# Fitting a minibinder to a strand edge of a Treponema ASCH domain protein

This site on an ASCH domain-containing protein from Treponema posed a mixed chemical problem. A binder had to satisfy the backbone of an exposed strand and cover nearby hydrophobic side chains, while accommodating the lysines and asparagines among them.

Target sequence: MKEKPIIFNTEMVKAIMDGRKTQTRRIAKTDKPPYIAGDILYVRETWAQVPNGDYLYKAHSMYKGMKDADFLFSWKPSIHMPKEAARILLEVINIRKERLQNITEADAIAEGAEPYNPFDLKQMPLSLVTCLPNGNKIVKKTYRVGFYKVWQEINEKGKNYDWNSNPAVWVIEFRVKEIKEN

Starting minibinder: MSKQVEFERRGVNVMIIQVNDRILKILAQLEDENGDEVVVEELIPKSELTEETLDSALEEMESDARNEDKYENQ

Predicted starting complex, target first:
Amino acid sequence: MKEKPIIFNTEMVKAIMDGRKTQTRRIAKTDKPPYIAGDILYVRETWAQVPNGDYLYKAHSMYKGMKDADFLFSWKPSIHMPKEAARILLEVINIRKERLQNITEADAIAEGAEPYNPFDLKQMPLSLVTCLPNGNKIVKKTYRVGFYKVWQEINEKGKNYDWNSNPAVWVIEFRVKEIKEN
Amino acid sequence: MSKQVEFERRGVNVMIIQVNDRILKILAQLEDENGDEVVVEELIPKSELTEETLDSALEEMESDARNEDKYENQ
Repeated sequence: MKEKPIIFNTEMVKAIMDGRKTQTRRIAKTDKPPYIAGDILYVRETWAQVPNGDYLYKAHSMYKGMKDADFLFSWKPSIHMPKEAARILLEVINIRKERLQNITEADAIAEGAEPYNPFDLKQMPLSLVTCLPNGNKIVKKTYRVGFYKVWQEINEKGKNYDWNSNPAVWVIEFRVKEIKEN
Repeated sequence: MSKQVEFERRGVNVMIIQVNDRILKILAQLEDENGDEVVVEELIPKSELTEETLDSALEEMESDARNEDKYENQ
């Protein structure tokens, strides 16, 4: 059985460990899915190694609120994390291809999103609003809006990857198989 | 380039954003008939904005927030 890597940022790793995140969406550049059901994934996350060889993980609750400048060592990017440092194993349950904007409220909850107040967005994309007969627009504080906010923070500058482009994505459903203690 | 101002008017959080040289966007943070948070957006010509027209717009937007379900499903 070959374990495959998957990268998550610190906030997504926290959501996985809290049991809130069971789905992730990745841009579908081709018709070939990156994983199949039954695949075992090892999570690469922001990490560090102390002189005695032990690994530290930025998602750990003891670093909550800590500024990077106050951290005694240096946080290393997830892309440089060796496989032996990975502590989270996921099992792929299902994979499907969807248009990004087809995400439902239930899916947004499973992405680990949090409800977000659309007042703070300043712009309300048409796919998230209800258009009224008088021309006014209404949007509610929902998990879909929260997912939209996070997606735009990550993908806004990518050509054809922003929310309004409505790109095709692989929806990877997973469960935590193991979290190794160190 | 985009100009905006945020303030409270008669208990409502309001943001006004300049869309272009002629058009303003008014955002109001309101509640629907169930007490759930909603945001309503109204466009107004920049030349038409006064304290009186702002208050009229807010009254309309408050009605919109409470009557959304009357016209369409969620």

All structures and outcomes here were computed, with each mutation judged from the modelled interface rather than by measurement.

The binder had 74 residues, so every residue numbered above 100 belongs to the target. In the starting model, the binder's fourth strand paired with the target through backbone hydrogen bonds from Val39 to Val139 and from Glu41 to Lys137. The face of its sheet met Phe119 and Lys122, and its helix lay against the stretch from Leu132 to Ile138. This design was the first baseline, and each variant was built on and compared with the baseline of the moment.

## Lys25Tyr + Glu60Ile + Asp64Val + Glu72Asp

Binder Lys25 hydrogen-bonded to the Lys122 backbone, Glu60 to Asn134, and Asp64 to Asn134 and Asn136. Asp64 also touched Leu132, while Glu72 grazed Thr130. The calculation strongly disfavored the variant. No reliable pose emerged, but depriving the target's asparagines of polar partners was a plausible cause.

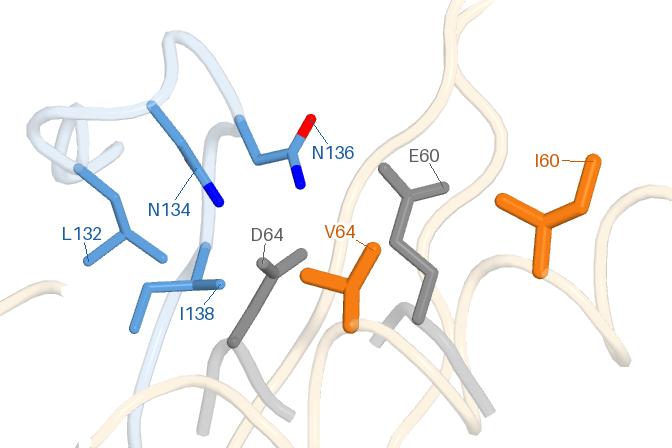
Asp64Val and Glu60Ile near Leu132, Asn134 and Asn136, with old side chains gray, new ones orange and target residues blue. The close-ups each come from a single predicted structure, whose polar contacts are dashed; the text follows the consensus of the predictions, so the two can differ.

## Glu37Asn + Glu41Asp

Glu37 formed a salt bridge with Lys141, and Glu41 lay against Met124 and Lys137. Shortening both was predicted to be damaging. Asn37 met Thr142 instead, Asp41 kept its backbone bond but left Met124, and the sheet lost contacts with Phe119 and Lys122. Reduced reach and the missing salt bridge may both have contributed.

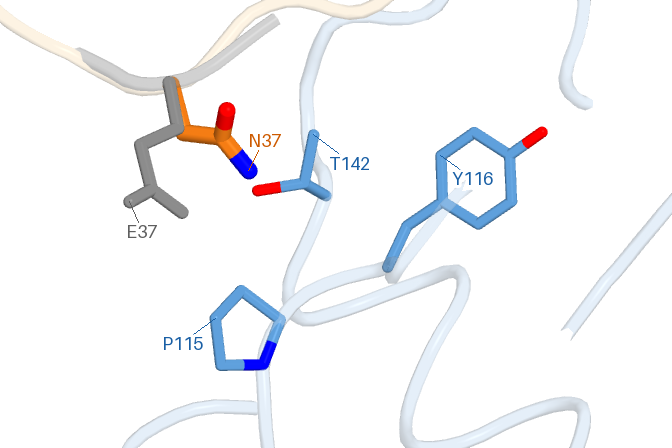
Glu37Asn near target Pro115, Tyr116 and Thr142, with the old binder superposed on the new pose.

## Leu27Asn + Val38Thr

Leu27 rested on Phe119 and Lys122, and Val38 on Ile138 and Lys140. This pair was heavily disfavored, and the complex could not be modelled with confidence. Polar groups probably fitted poorly where hydrocarbon had covered the target.

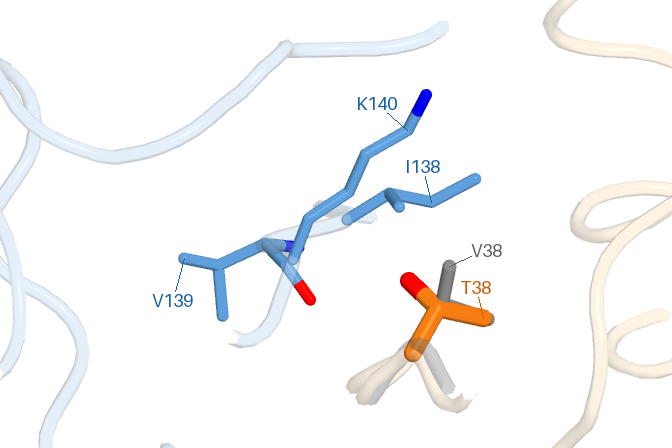
Val38Thr beside target Ile138, Val139 and Lys140, with the variant placed in the baseline pose.

## Asn13Asp + Met15Lys

On the second strand, Asn13 and Met15 both touched Phe119, and Met15 also reached Lys122. The calculation favored this variant, which became the baseline. Both new residues stayed on Phe119, and Lys15 added a hydrogen bond to its backbone, although Lys122 lost its contacts with positions 4, 15 and 17. Lysine may have suited the spot by offering a hydrocarbon stem with a donor at its tip, but its effect was not separated from that of Asp13.

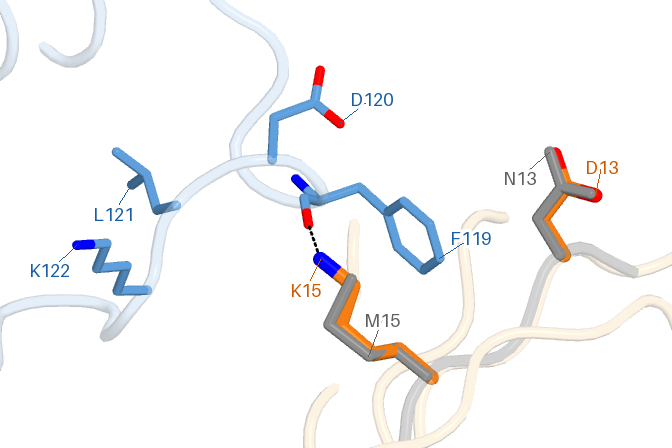
Met15Lys and Asn13Asp beside the target segment from Phe119 to Lys122.

## Asp32Met + Asp64Phe

Asp32 paired with the charge of Lys140, while Asp64 bonded to Asn134 and Asn136. Replacing these acids was predicted to be severely damaging. Met32 still touched Lys140, and Phe64 lay on Leu132 and Asn134, but the polar bonds were gone. A new salt bridge from Asp36 to Lys140 apparently could not compensate.

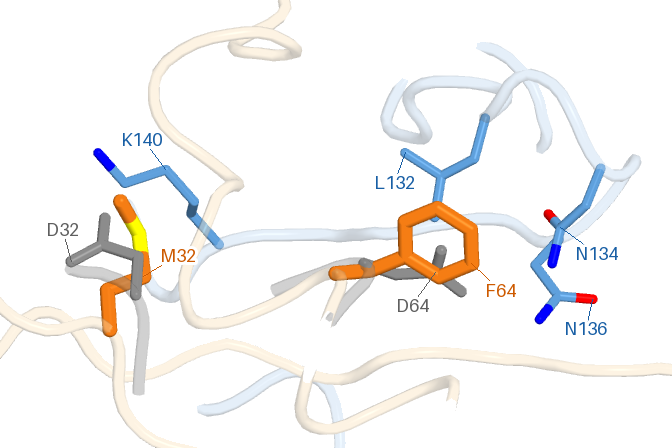
Asp64Phe and Asp32Met with target Leu132, Asn134, Asn136 and Lys140.

## Glu42Phe + Lys70Trp

Glu42 hydrogen-bonded to Asn136, whereas Lys70 on the helix had no consistent partner. The mutations were predicted to be tolerated, leaving the baseline unchanged. Trp70 reached Leu132 and Pro133, but Phe42 scarcely met Asn136, so gains along the helix may have offset losses on the strand.

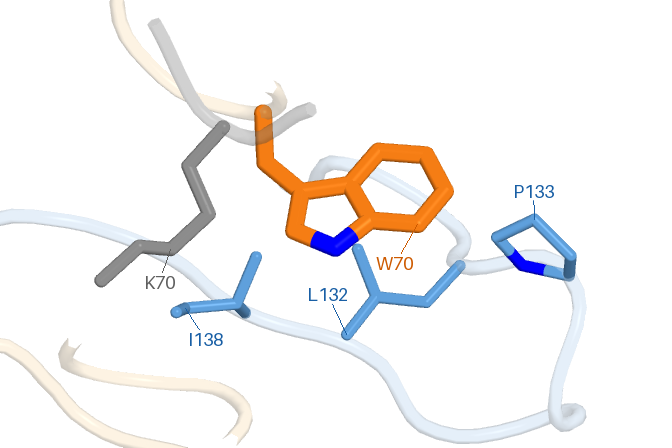
Lys70Trp near target Leu132, Pro133 and Ile138.

## Val14Leu + Ala28Gly

Val14 and Ala28, both in the sheet, only brushed Phe119. The calculation was essentially indifferent, and neither mutation was kept. Leu14 and Gly28 remained just as peripheral, which probably explained the lack of effect, even though Glu42 lost its bond to Asn136.

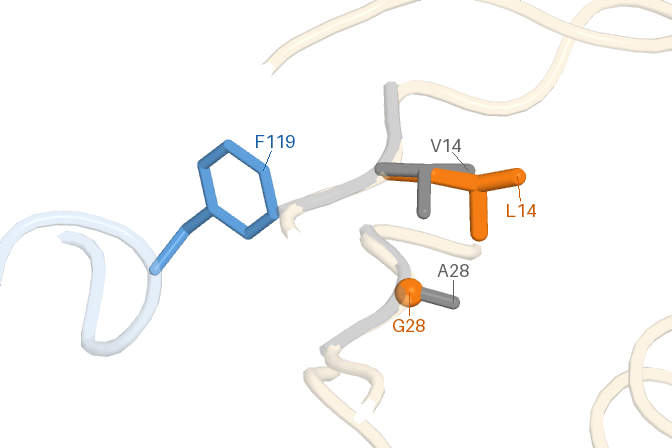
Val14Leu and Ala28Gly with target Phe119.

## Glu6Thr + Lys15Phe + Asp32Glu + Glu37Asp

Glu6 and Lys15 contacted Phe119, while Asp32 and Glu37 formed salt bridges with Lys140 and Lys141, respectively. The set was strongly disfavored and gave no trustworthy pose. Phenylalanine could not have supplied the side-chain hydrogen bond of Lys15, though any of the mutations might have been responsible.

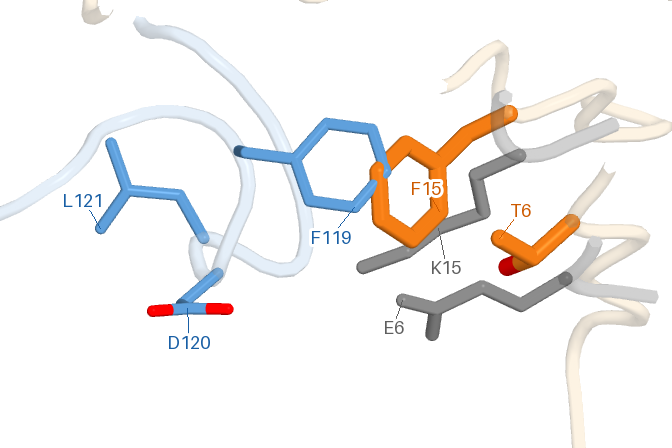
Lys15Phe and Glu6Thr near target Phe119, Asp120 and Leu121, with the variant placed in the baseline pose.

## Val5Ile + Glu37Leu + Glu52Ala + Glu68Phe

Glu37 held Lys141 through both a salt bridge and a backbone hydrogen bond. Val5, Glu52 and Glu68 had no persistent target contact in this baseline. The combination was predicted to be advantageous, and all four mutations entered the baseline.

Leu37 preserved the backbone bond and lay against Asn117 and Lys141. Phe68 covered Thr130, Ile138 and Lys140, and Asp36 gained a salt bridge to Lys140. Since Ile5 and Ala52 stayed clear of the target, added packing at 37 and 68 was the likeliest explanation, although neither was tested alone.

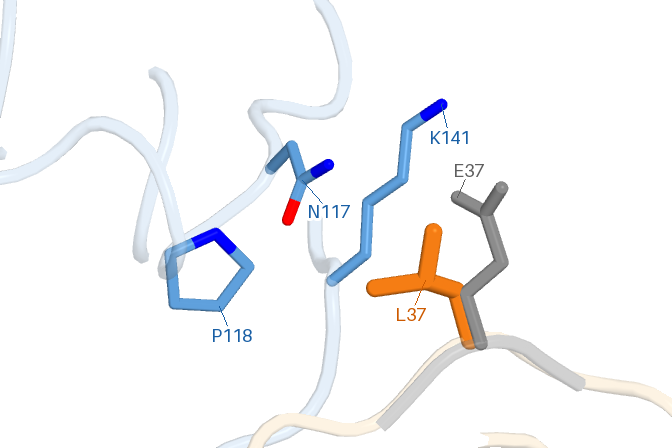
Glu37Leu among target Asn117, Pro118 and Lys141.

## Leu27Val + Gln29Tyr + Val39Leu + Glu41Met

Leu27 and Gln29 touched Phe119, with Gln29 also bonding to Asn117. Val39 nestled against Pro118, Phe119 and Met124, and Glu41 against Met124 and Lys137. A large penalty was predicted. The strand pairing survived, but Leu39 and Met41 both missed Met124, and Phe119 lost its contacts with positions 6, 13 and 29 and its hydrogen bond from Lys15. The bulkier residues may have displaced the sheet.

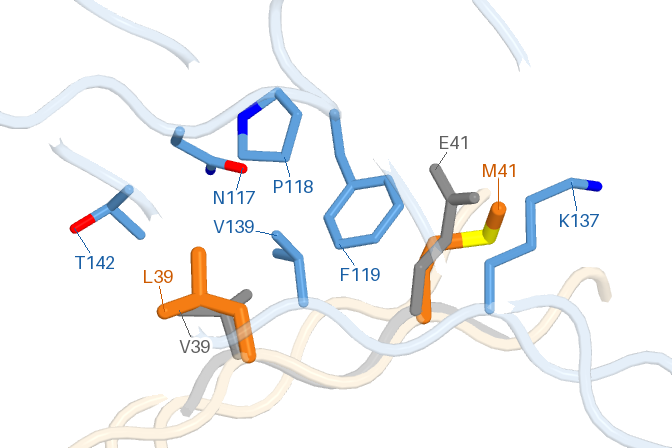
Val39Leu and Glu41Met near target Asn117, Phe119, Lys137 and Val139, with the old binder superposed on the new pose.

## Leu27Met + Ala28Leu

Leu27 sat against Phe119, which Ala28 only skimmed. The calculation disfavored this pair. The new side chains made much the same contacts, so the cause was unclear. Elsewhere, Glu6 left Phe119 and Tyr71 left Pro133 while Asp69 gained a salt bridge to Lys140, suggesting a shift in seating.

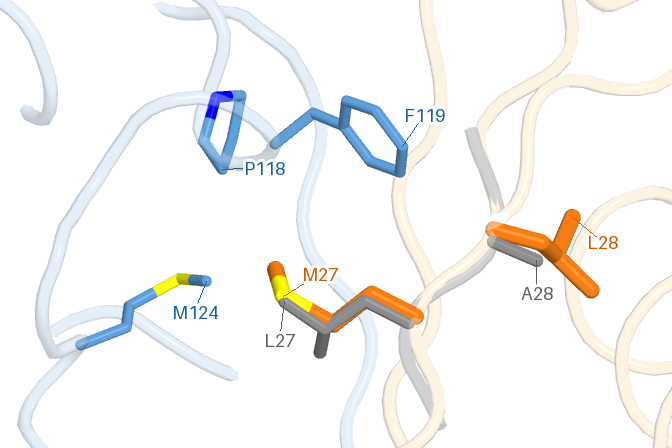
Leu27Met and Ala28Leu beside target Pro118, Phe119 and Met124.

## Asp13Asn + Asp36Glu + Glu42Lys + Tyr71Met

Asp13 touched Phe119, Asp36 paired with Lys140, Glu42 bonded to Asn136, and Tyr71 covered Leu132 and Pro133. These changes were tolerated in the calculation but not carried forward. Asn13 and Glu36 preserved the main interactions, Lys42 still touched Asn136, and Met71 retained Leu132. A new bond from Glu60 to Asn136 may have replaced the one lost at 42.

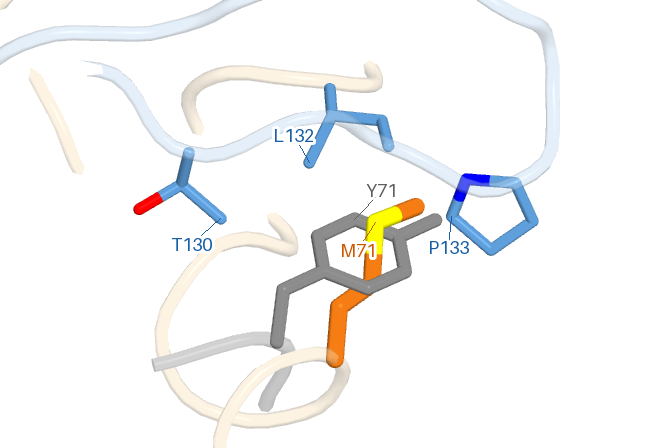
Tyr71Met near target Thr130, Leu132 and Pro133.

## Gln29Arg + Asp64Tyr

Gln29 hydrogen-bonded to Asn117, and Asp64 to Asn134 and Asn136. The prediction was for severe damage. Arg29 touched Phe119 and Tyr64 spread over Leu132, Pro133 and Asn134, but neither retained those bonds. Broader packing seemed a poor exchange for polar complementarity.

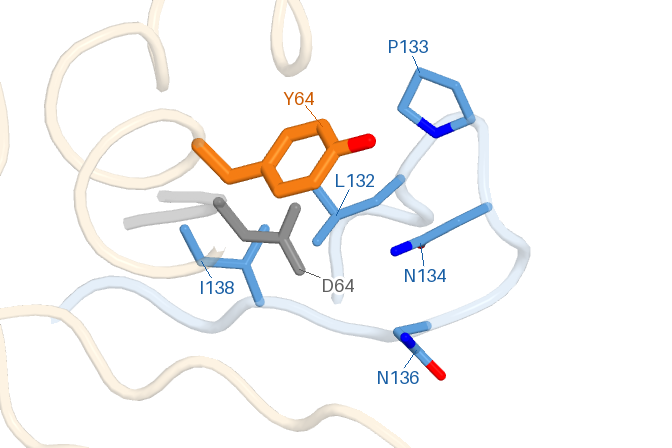
Asp64Tyr with target Leu132, Pro133, Asn134 and Asn136.

## Val39Ala + Asp64Leu

Val39 contacted Pro118, Phe119 and Met124, while Asp64 bridged Asn134 and Asn136. This variant was disfavored by a wide margin. Ala39 kept its backbone pairing but fell short of Met124, Leu64 met Leu132 and Asn136 without hydrogen bonds, and Leu37 left Asn117. Looser packing and unsatisfied amides could each have been costly.

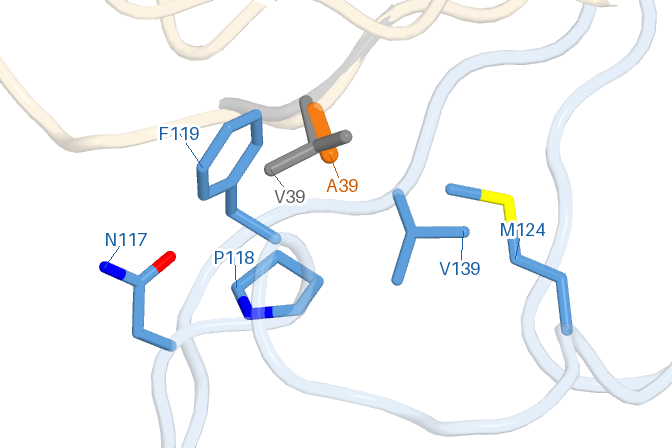
Val39Ala among target Pro118, Phe119, Met124 and Val139.

## Lys15Leu + Leu37Asn + Glu41Phe + Glu60Phe

Lys15 bonded to the Phe119 backbone and Glu60 to Asn134, while Leu37 and Glu41 paired with Lys141 and Lys137. Together the mutations were predicted to be highly damaging. Phe41 added a contact with Val129, but positions 15, 37 and 60 lost their hydrogen bonds, as did Glu42. Those losses probably outweighed the extra packing.

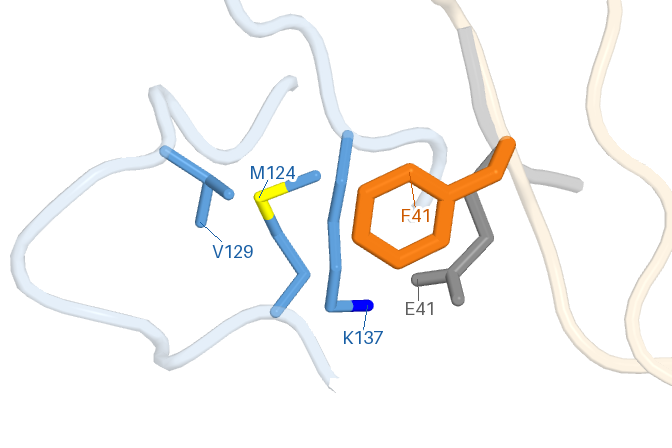
Glu41Phe beside target Met124, Val129 and Lys137.

## Leu37Phe + Met61Ile

Leu37 lay against Asn117 and Lys141, and Met61 on the helix hardly reached Asn136. The calculation strongly disfavored the pair. Phe37 kept the backbone bond but lost both packing contacts, while Ile61 remained marginal. The ring may have fitted badly, although an effect of β-branched isoleucine on the helix could not be excluded.

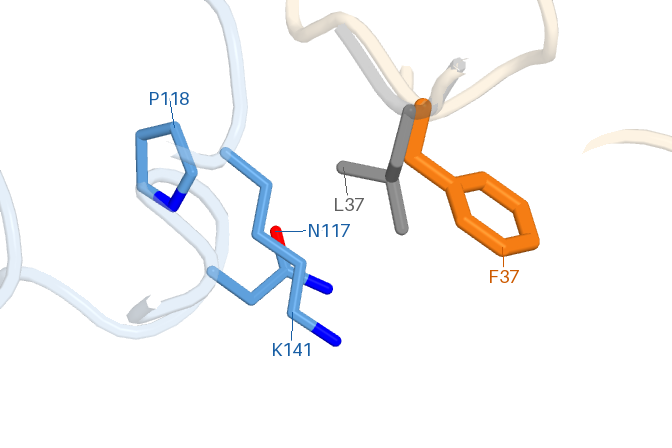
Leu37Phe with target Asn117, Pro118 and Lys141.

## Leu37Lys + Glu41Asp

Along the paired strand, Leu37 touched Asn117 and Lys141, and Glu41 touched Met124 and Lys137. These replacements were predicted to be damaging. Both backbone bonds persisted, but Lys37 no longer packed against Asn117, nor Asp41 against Lys137. Placing a positive charge beside Lys141 may have added to the cost.

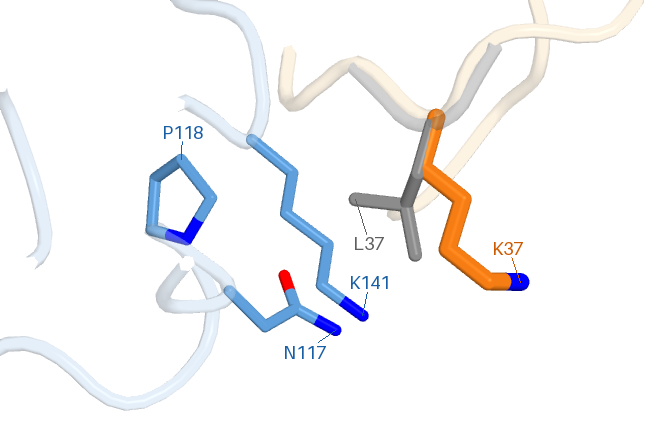
Leu37Lys near target Asn117, Pro118 and Lys141.

## Val5Ile + Asn13Asp + Met15Lys + Glu37Leu + Glu52Ala + Glu68Phe

The best design overall carried these six mutations. The calculation favored it greatly over the start, and its interface was modelled with confidence.

Final sequence: MSKQIEFERRGVDVKIIQVNDRILKILAQLEDENGDLVVVEELIPKSELTEATLDSALEEMESDARNFDKYENQ

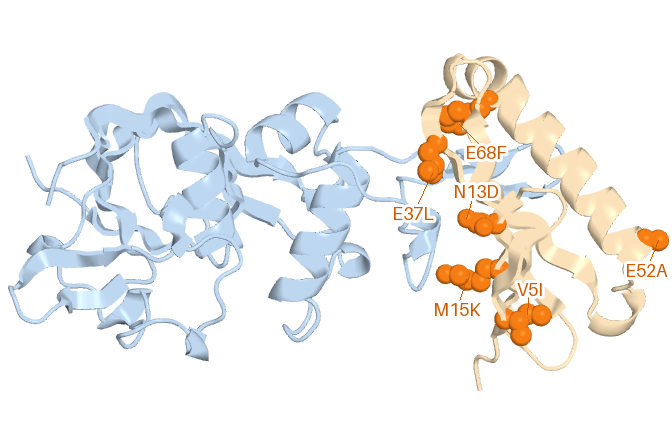
The final complex, with the target pale blue, the binder pale orange and side chains that differ from the start as orange spheres.

## What this target wants from a binder

The predictions favored an edge strand whose positions 37, 39 and 41 paired with the backbone of target Lys141, Val139 and Lys137. Side-chain fit appeared to matter as well, since several disfavored variants kept that pairing. The preferred set was leucine at 37, valines from 38 to 40, and glutamate at 41.

Around target Phe119, the favored design combined packing from Leu27 with hydrogen bonds from Lys15 and Gln29. It offered Lys140 acids at 32 and 36, covered Ile138 with an aromatic ring at 68, and met Asn134 and Asn136 with Glu60 and Asp64. Positions 13, 42, 70 and 71 appeared more permissive.

The calculations argued against hydrophobic or aromatic replacements at 15, 60 and 64, resizing Val39, shortening Glu41, and making 27 and 38 polar. Because mutations always came in groups, these preferences remained inferences. Overall, added hydrophobic contact was predicted to help when the existing hydrogen bonds stayed intact.